# A nanobody interface on CcmA

A loop arginine, long, flexible and positively charged, stands out in the region examined here on CcmA, a bacterial cell shape determination protein. Its neighborhood mixes polar side chains with leucines and a valine. The binder is a nanobody with three variable loops, CDR1 to CDR3.

Target sequence: MKSESDLKIEKLLKKGVKIPNPESIEIGPEVDTNRISGDGVVIYSGCKIFGRSMLILQGSILGYEGPVTIESCQIGPHVELKGGFFRNAVFLKKSSMGSGANVREGTILEEESSGRPPRL

Starting nanobody: QVQLQESGGGLVQAGDSLRLSCTTSGSTSRITLIGWFRQAPGEEREFGASILDNGNTNYADSVKGRFTISRDNAKNTVYLQMNSLKAEDTAVYYCAALVLTDSVRGNYDVYWGQGTQVTVSS

Folding the sequences together gives this model.
């Protein structure tokens, strides 16, 4: 029996997303797979991806050093999130098209609680 | 293919409000996201707020509740309303667009404006 997450993972694989361990990742019900590029994107083991505003553009790599959980982030071209938790953030890597500034932009958010990390 | 121009920056007092504008031109129908970013002297550029083509908005925690991003499609303009300004909001504010540049391959590029200075006196 295939979950909605499993169906989304199949769509991502068919469009070219590299997912070395597809059974280990989770794609939330609000994630639009049309907003995840199939060009050069890699999602490593244990990553969890949630939220209606999720955008992952070409060449971006998630979870090489450890699982990434992301929610409602916009991940611009050629961004690497090596592991951790990210929410409500935009990560951009300046291309060579603009005013000439090469600036890596992003906000890394960690949820704080009464001395304990959030449980996922 | 897409040009962005910021305006509305200036010198204000702490507690004041200011509205920035980001006007886009060129191939604007392919814009997927417009975002506002800021860079204080000696610091890296950081995210402030963004709006997607479907209307969804996102804010950095440091500005949530004080800044509001909005869009006027008739004017090809995205606004950043900044209320309750603090000295720490002093920065050059940039708008940027994520644009579909190759519909066959599905590739996107980032285009940046030149920036507008916001200075908040304490």
């Amino acid at each position: 029996m295939k979950s909605e997450s499993d169906l989304k993972i199949e769509k991502l694989l068919k469009k070219g997303v590299k997912i070395p361990n597809p059974e280990s990742i989770e794609i939330g019900p609000e994630v639009d797979t049309n907003r995840i590029s199939g060009d050069g994107v890699v999602i490593y083991s244990g990553c969890k991806i949630f939220g209606r505003s999720m955008l992952i553009l070409q060449g971006s790599i998630l979870g090489y050093e450890g699982p990434v959980t992301i929610e409602s982030c916009q991940i611009g071209p050629h961004v690497e999130l090596k592991g951790g938790f990210f929410r409500n953030a935009v990560f951009l890597k300046k291309s060579s098209m603009g005013s000439g500034a090469n600036v890596r932009e992003g906000t890394i958010l960690e949820e704080e609680s009464s001395g304990r990390p959030p449980r996922l | 293919q897409v040009q962005l121009q910021e305006s509305g920056g200036g010198l204000v007092q702490a507690g004041d409000s200011l509205r920035l504008s980001c006007t886009t031109s060129g191939s604007t129908s392919r814009i997927t996201l417009i975002g506002w970013f800021r860079q204080a002297p000696g610091e890296e550029r950081e995210f402030g707020a963004s709006i997607l083509d479907n209307g969804n908005t996102n804010y950095a925690d440091s500005v949530k509740g004080r800044f509001t991003i909005s869009r006027d499609n008739a004017k090809n303009t995205v606004y950043l309303q900044m209320n309750s300004l603090k000295a720490e909001d002093t920065a050059v504010y940039y708008c940027a667009a994520l644009v579909l540049t190759d519909s066959v391959r599905g590739n996107y590029d980032v285009y940046w404006g030149q920036g507008t200075q916001v200075t908040v006196s304490s």

All structures and outcomes here come from computation, and no affinity has been measured. Numbering is sequential along each chain rather than by an antibody scheme. Substitutions are always in the nanobody, and CcmA residues are marked as the target's. Each variant is compared with the template, the best design up to that point.

## CDR3 around position 108

The starting design has no reliable placement on the target, so no contacts can be assigned to the residues replaced by Leu33Lys in CDR1 and Ala96Ser and Tyr108Pro in CDR3. This variant underperforms in silico. Its placement is also uncertain, which leaves the decline without a structural explanation.

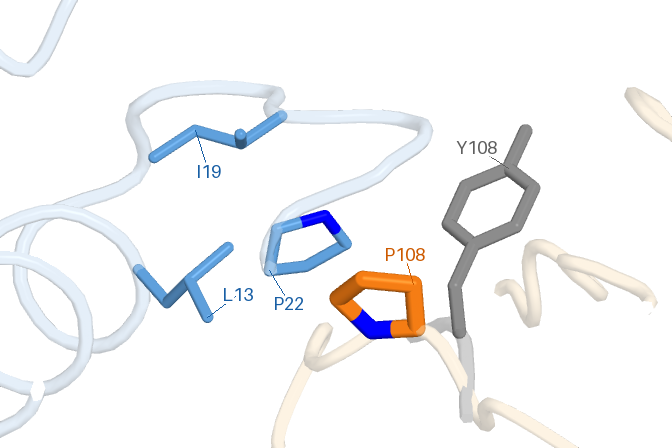
Tyr108Pro near target Leu13, Ile19 and Pro22, with the old binder laid onto the new pose; in the close-ups, old side chains are gray, new ones orange and target residues blue. Here and below, any dashes link polar atoms that lie close in one sampled model; a bond that most other predictions lack is treated as absent in the text.

Tyr108His changes the same tyrosine on its own. Predicted affinity is much higher, and the variant becomes the template. The nanobody now has a defined pose, with His108 resting against target Leu57 and making a backbone hydrogen bond to target Gln58. The compact, polar imidazole ring may suit this boundary between a hydrocarbon side chain and an amide.

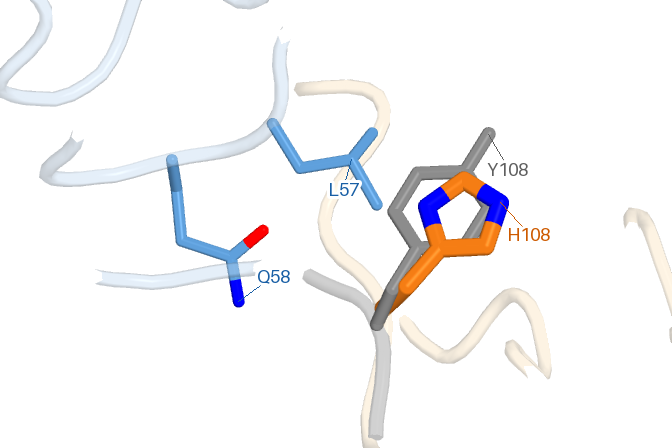
Tyr108His with target Leu57 and Gln58.

His108Phe exchanges that ring, the partner of target Leu57 and Gln58, for a nonpolar one. The result is a large predicted loss, and the pose becomes unreliable. Aromatic character alone is evidently insufficient, so the smaller size of histidine or its ring nitrogens probably matter.

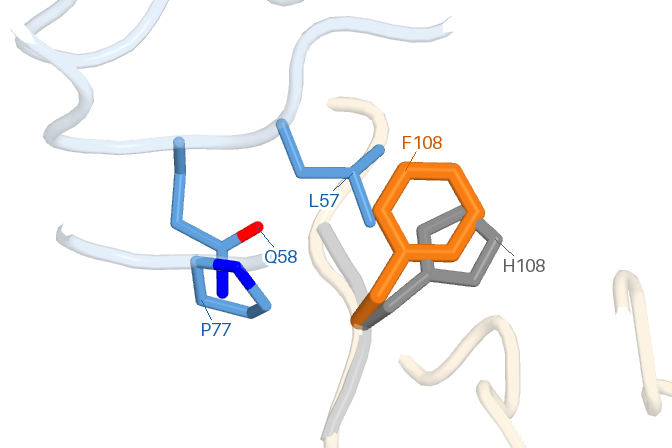
His108Phe laid onto the earlier pose, beside target Leu57, Gln58 and Pro77.

## CDR2 and CDR3 along the target's loops

Leu52Ser, Arg105Tyr and Tyr111Phe come together. In the template, Leu52 of CDR2 lies against target Ser53, Arg105 of CDR3 grazes target Ser37, Gly38 and Asp39, and Tyr111 has no consistent partner. The modelled interaction gets much weaker, and no dependable pose remains. Reduced packing at position 52 and the removal of a positive charge near target Asp39 are both plausible causes.

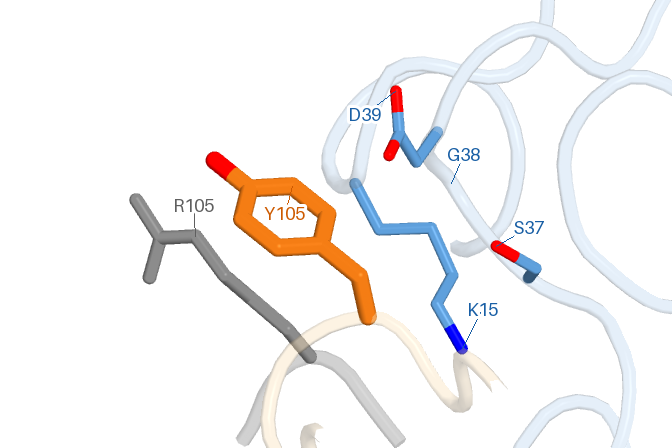
Arg105Tyr with target Lys15, Ser37, Gly38 and Asp39.

The next variant combines Asp53Trp, Asn107Leu and Val110Ile. Asp53 forms a salt bridge with target Arg35, Asn107 hydrogen-bonds to target Asp39 and leans on Gln58, and Val110 sits against target Pro77 and Leu92. Predicted affinity falls sharply. The variant cannot be placed with confidence, perhaps because hydrophobic side chains replace the partners of two charged target residues.

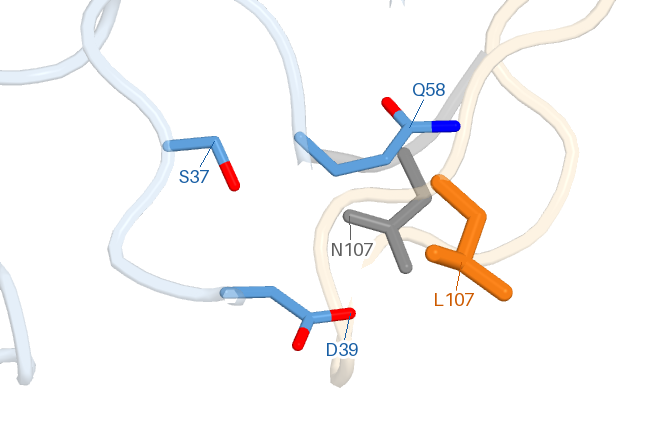
Asn107Leu laid onto the earlier pose, near target Ser37, Asp39 and Gln58.

Asn58Ser, Gly106Leu and Val110Ala shorten two side chains and add another. Asn58 hydrogen-bonds to target Gln74 and the backbone of target Ser72, Gly106 only brushes target Leu57 and Gln58, and Val110 covers target Pro77 and Leu92. The combination outperforms in silico and is adopted as the template.

In the shifted pose, Leu106 packs against target Arg35, Ile36, Ser37 and Leu57. Ser58 keeps only faint contacts, Ala110 makes a backbone hydrogen bond to target Ser95, and framework Trp112 reaches target Lys94. The surface buried by the new leucine is a likely source of the gain, although its contribution is not isolated.

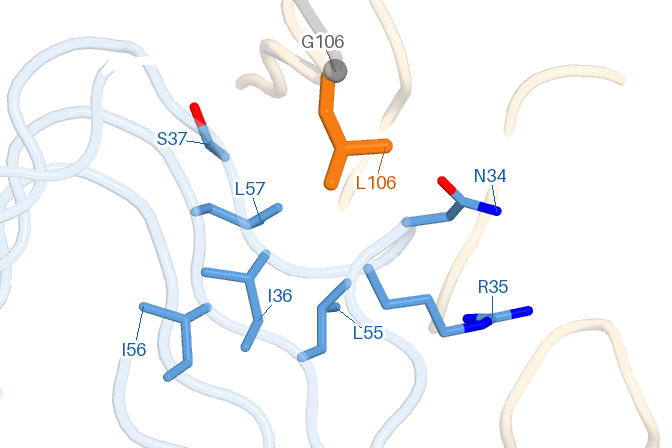
Gly106Leu with target residues Asn34 to Ser37 and Leu55 to Leu57.

Ser58Asn, His108Tyr and Ala110Val restore three starting residues while keeping Leu106. They replace the marginal serine, the histidine at target Leu57 and Gln58, and the alanine bonded to target Ser95. A large predicted loss follows. Asn58 regains the backbone of target Ser72 and Val110 meets target Leu92, but Tyr108 contacts Leu57 without the bond to Gln58. The pose moves, separating Leu33 from target Val90, Asn56 from target Ser53 and Leu98 from target Leu92. Given the earlier results at position 108, tyrosine is the leading suspect.

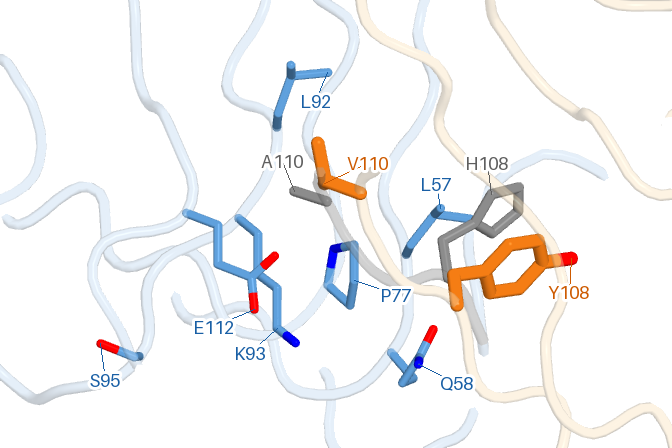
His108Tyr and Ala110Val with target residues including Leu57, Gln58, Pro77, Leu92 and Ser95.

Asn54Asp places a negative charge on a CDR2 residue that just reaches target Arg35. Predicted affinity is lower. Asp54 remains a glancing contact and forms no salt bridge, while the pose shifts and loses the links from Asn56 to target Ser53 and from Trp112 to target Lys94. A second carboxylate beside the binder's Asp53 may unsettle the loop.

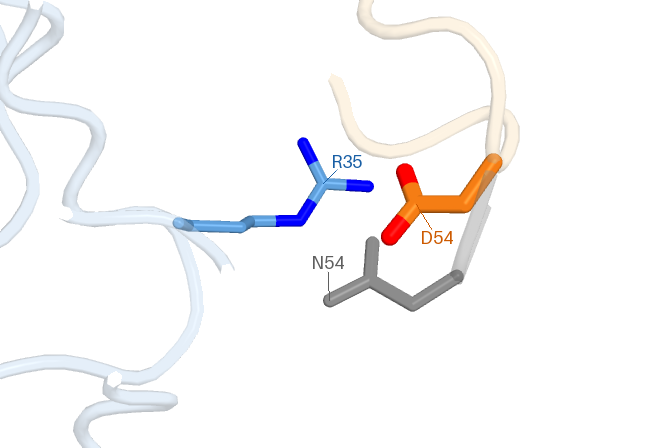
Asn54Asp beside target Arg35.

## The leucine patch and its rim

Leu98Gly removes a CDR3 side chain that spans target Leu57 and Leu92. The variant underperforms badly in silico and has no trustworthy pose. This single substitution suggests that Leu98 is a hydrophobic anchor, though the flexibility of glycine could also loosen CDR3.

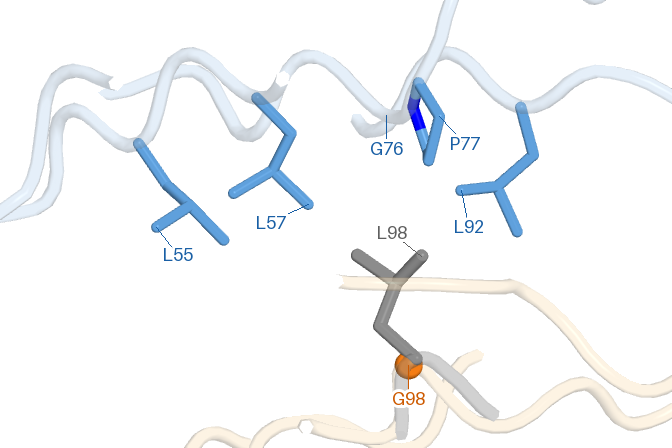
Leu98Gly laid onto the earlier pose, among target Leu55, Leu57, Gly76, Pro77 and Leu92.

Asn107Trp, Ala110Leu and Tyr111Leu alter the later part of CDR3, where Asn107 rests on target Gln58, Ala110 bonds to target Ser95 and Tyr111 skims that serine. The modelled interaction is far weaker, with no settled placement. The larger side chains at 107 and 110 may crowd the rim, but their effects cannot be separated from the change at 111.

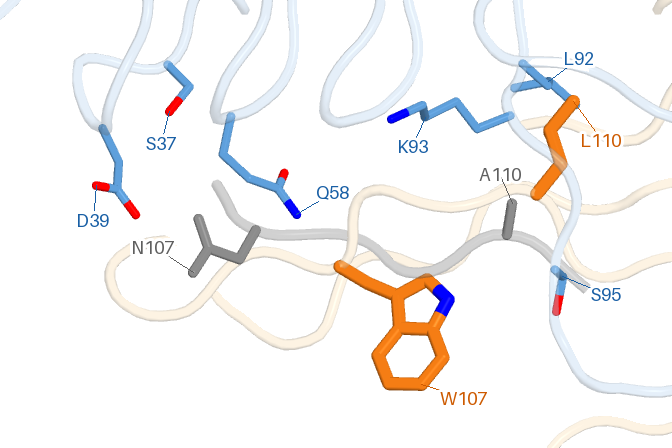
Asn107Trp and Ala110Leu laid onto the earlier pose, near target Ser37, Asp39, Gln58, Leu92, Lys93 and Ser95.

Leu33Arg, Ser58Asn and Arg105Asn involve all three loops. Leu33 lies on target Gln74 and Val90, and Ser58 lightly touches target Ser72, Gln74 and Asn88. In this template, Arg105 has a backbone hydrogen bond to target Ser37 and a salt bridge with target Asp39. Predicted affinity is much lower, and the pose is again uncertain. A charge against target Val90 is probably costly, as is the earlier lysine perhaps, and asparagine at 105 cannot form the salt bridge.

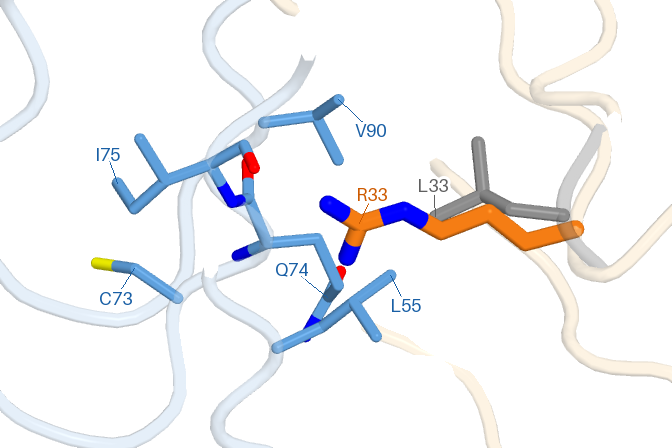
Leu33Arg laid onto the earlier pose, with target Leu55, Cys73, Gln74, Ile75 and Val90.

Ser50Ala, Leu52Val and Arg105Asn shrink three side chains. Ser50 is at the fringe of target Gln74 and Val90, Leu52 packs against target Ser53 and Gln74, and Arg105 engages target Ser37 and Asp39. The predicted loss is large. In a displaced pose, Ala50 grazes only Val90 and Val52 only Gln74, while Asn105 keeps the backbone bond but not the salt bridge. Asn56 also releases target Ser53. The shorter residues appear to lack the necessary reach.

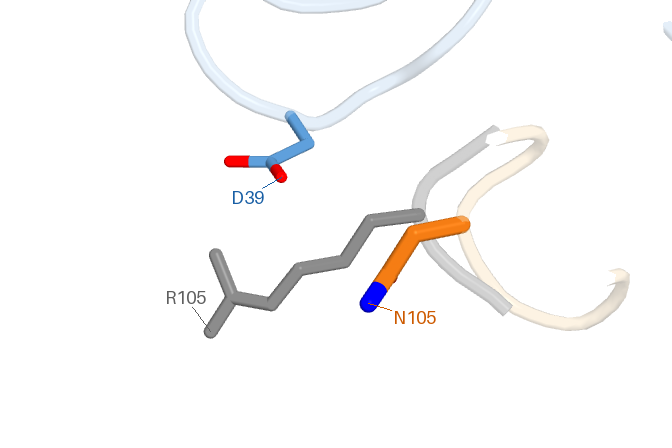
Arg105Asn near target Asp39.

Leu33Met, Leu98Ile and Leu106Met exchange three leucines for other hydrophobic residues. Leu33 contacts target Gln74 and Val90, Leu98 target Leu57 and Leu92, and Leu106 target Arg35 to Ser37 and Leu57. The modelled interaction weakens greatly, and the nanobody loses its defined position. Since all three remain nonpolar, shape probably matters at one or more of them: methionine is unbranched, and isoleucine branches nearer the backbone.

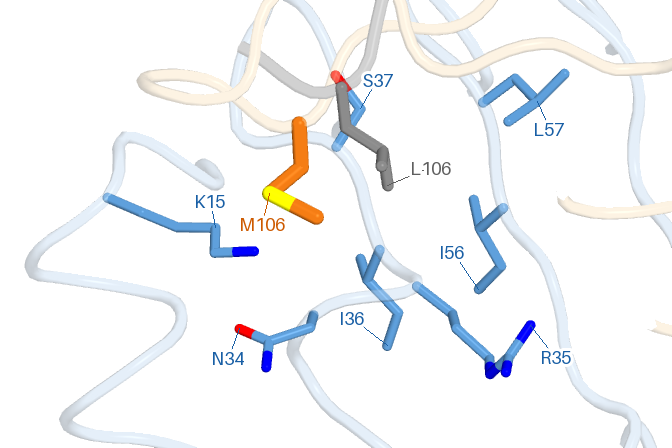
Leu106Met with target residues including Arg35, Ile36, Ser37 and Leu57.

## Positions facing the target's strands and nearby loops

Leu52Pro replaces the leucine lying against target Ser53 and Gln74. This variant strongly underperforms in silico. Pro52 makes no persistent contact, and as the pose shifts, Asp53 loses its salt bridge with target Arg35 and Asn56 its bond to target Ser53. Proline probably both removes packing and distorts CDR2.

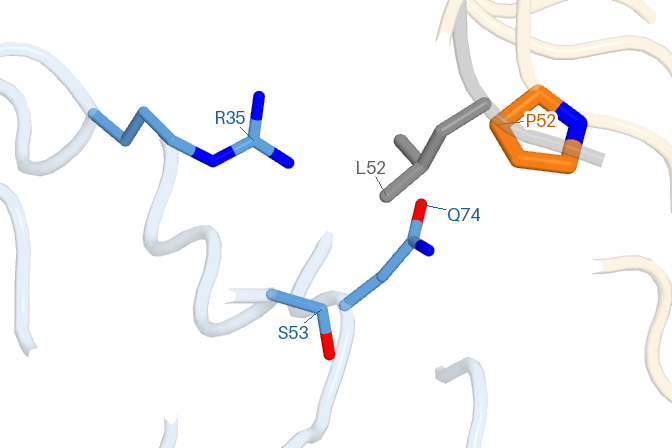
Leu52Pro with target Arg35, Ser53 and Gln74.

Arg30Ser, Ser58Asn and His108Tyr change a CDR1 residue with no regular target contact, the serine near target Ser72, and the histidine at target Leu57 and Gln58. Predicted affinity drops steeply. Ser30 stays off the interface, Asn58 bonds to the backbone of target Ser72, and Tyr108 retains both histidine contacts, so local contacts do not explain the result. The nanobody does move: Thr32, Phe37 and Phe47 gain contacts, but Leu33 leaves target Val90, Phe47 leaves target Ala89 and Asn56 leaves target Ser53. The larger ring may favor a poorer overall placement.

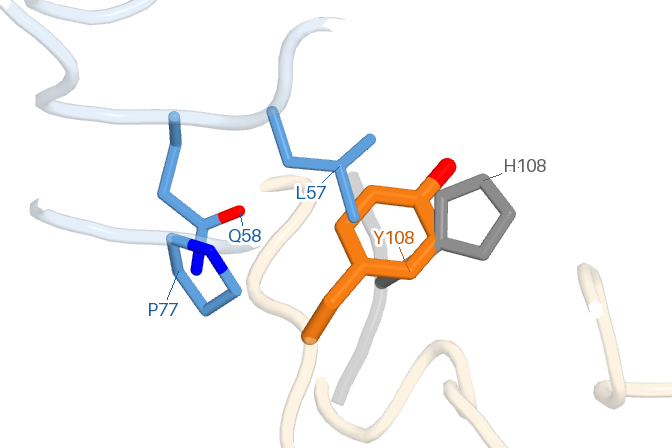
His108Tyr with target Leu57, Gln58 and Pro77.

Arg30Asn, Ser58Asn and Ala110Val replace the same noncontacting arginine and marginal serine, plus the alanine bonded to target Ser95. They bring a predicted gain, and this variant is the new template. Asn58 bonds to the backbone of target Ser72 and rests against target Asn88, Val110 covers target Pro77 and Leu92, and Asn30 has no stable partner. Fuller contact at 58 and 110 may account for the gain, though an indirect effect of Asn30 is possible. The earlier variant pairing Asn58 and Val110 with Tyr108 differs only at 30 and 108, which further implicates that tyrosine.

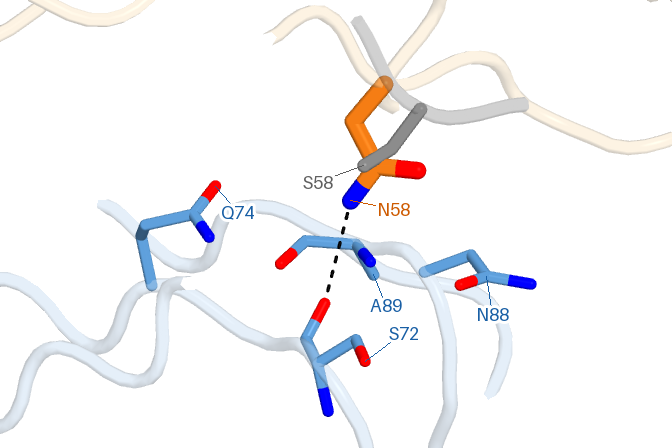
Ser58Asn with target Ser72, Gln74, Asn88 and Ala89.

Tyr111Phe removes the hydroxyl from a residue with no lasting target contact. Predicted affinity is essentially unchanged, and the template is kept. Phe111 also stays clear of the target, consistent with a peripheral position. A salt bridge between framework Asp61 and target Arg87 disappears without evident cost.

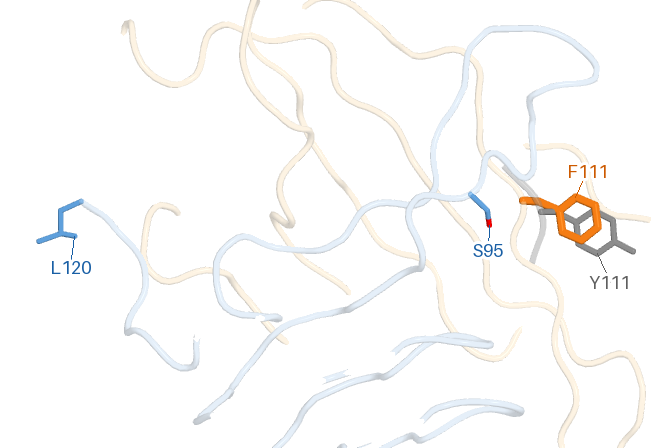
Tyr111Phe with target Ser95 and Leu120.

## The interface as a whole

The best design carries Arg30Asn, Gly106Leu and Tyr108His. It has a confident pose and far outperforms the start in silico.

Final nanobody: QVQLQESGGGLVQAGDSLRLSCTTSGSTSNITLIGWFRQAPGEEREFGASILDNGNTNYADSVKGRFTISRDNAKNTVYLQMNSLKAEDTAVYYCAALVLTDSVRLNHDVYWGQGTQVTVSS

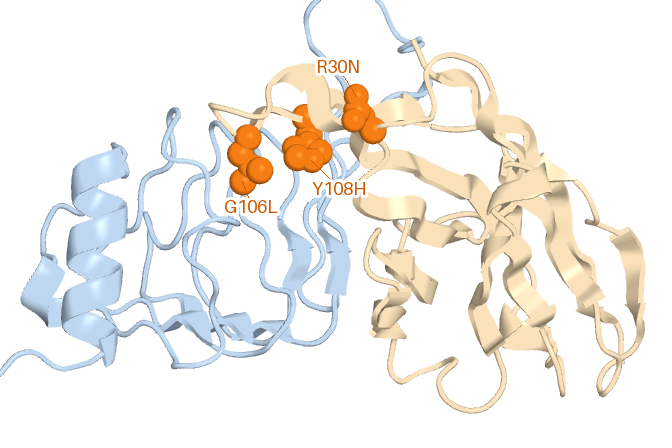
The final complex, with the target pale blue, the binder pale orange and side chains that differ from the start as orange spheres.

The predictions favor close hydrophobic coverage of target Leu57, Val90 and Leu92. Leucines at binder positions 33, 98 and 106 provide it, supported by Val110 and framework Phe37, Phe47 and Trp112. Single substitutions give the clearest support to Leu98, to Leu52 against target Ser53 and Gln74, and to the small, polar ring of His108 beside target Leu57 and Gln58.

Around this core, the models favor matched polar partners: Asp53 for target Arg35, Asn56 for target Ser53, Asn58 for the backbone of target Ser72, and Arg105 and Asn107 near target Ser37 and Gln58. They disfavor tyrosine or phenylalanine at 108, glycine at 98, proline at 52 and an extra negative charge at 54. Evidence from combined substitutions also argues, less firmly, against charge at 33, bulky hydrophobic residues at 53 and 107, replacing Arg105, and treating the leucines as interchangeable with other nonpolar residues.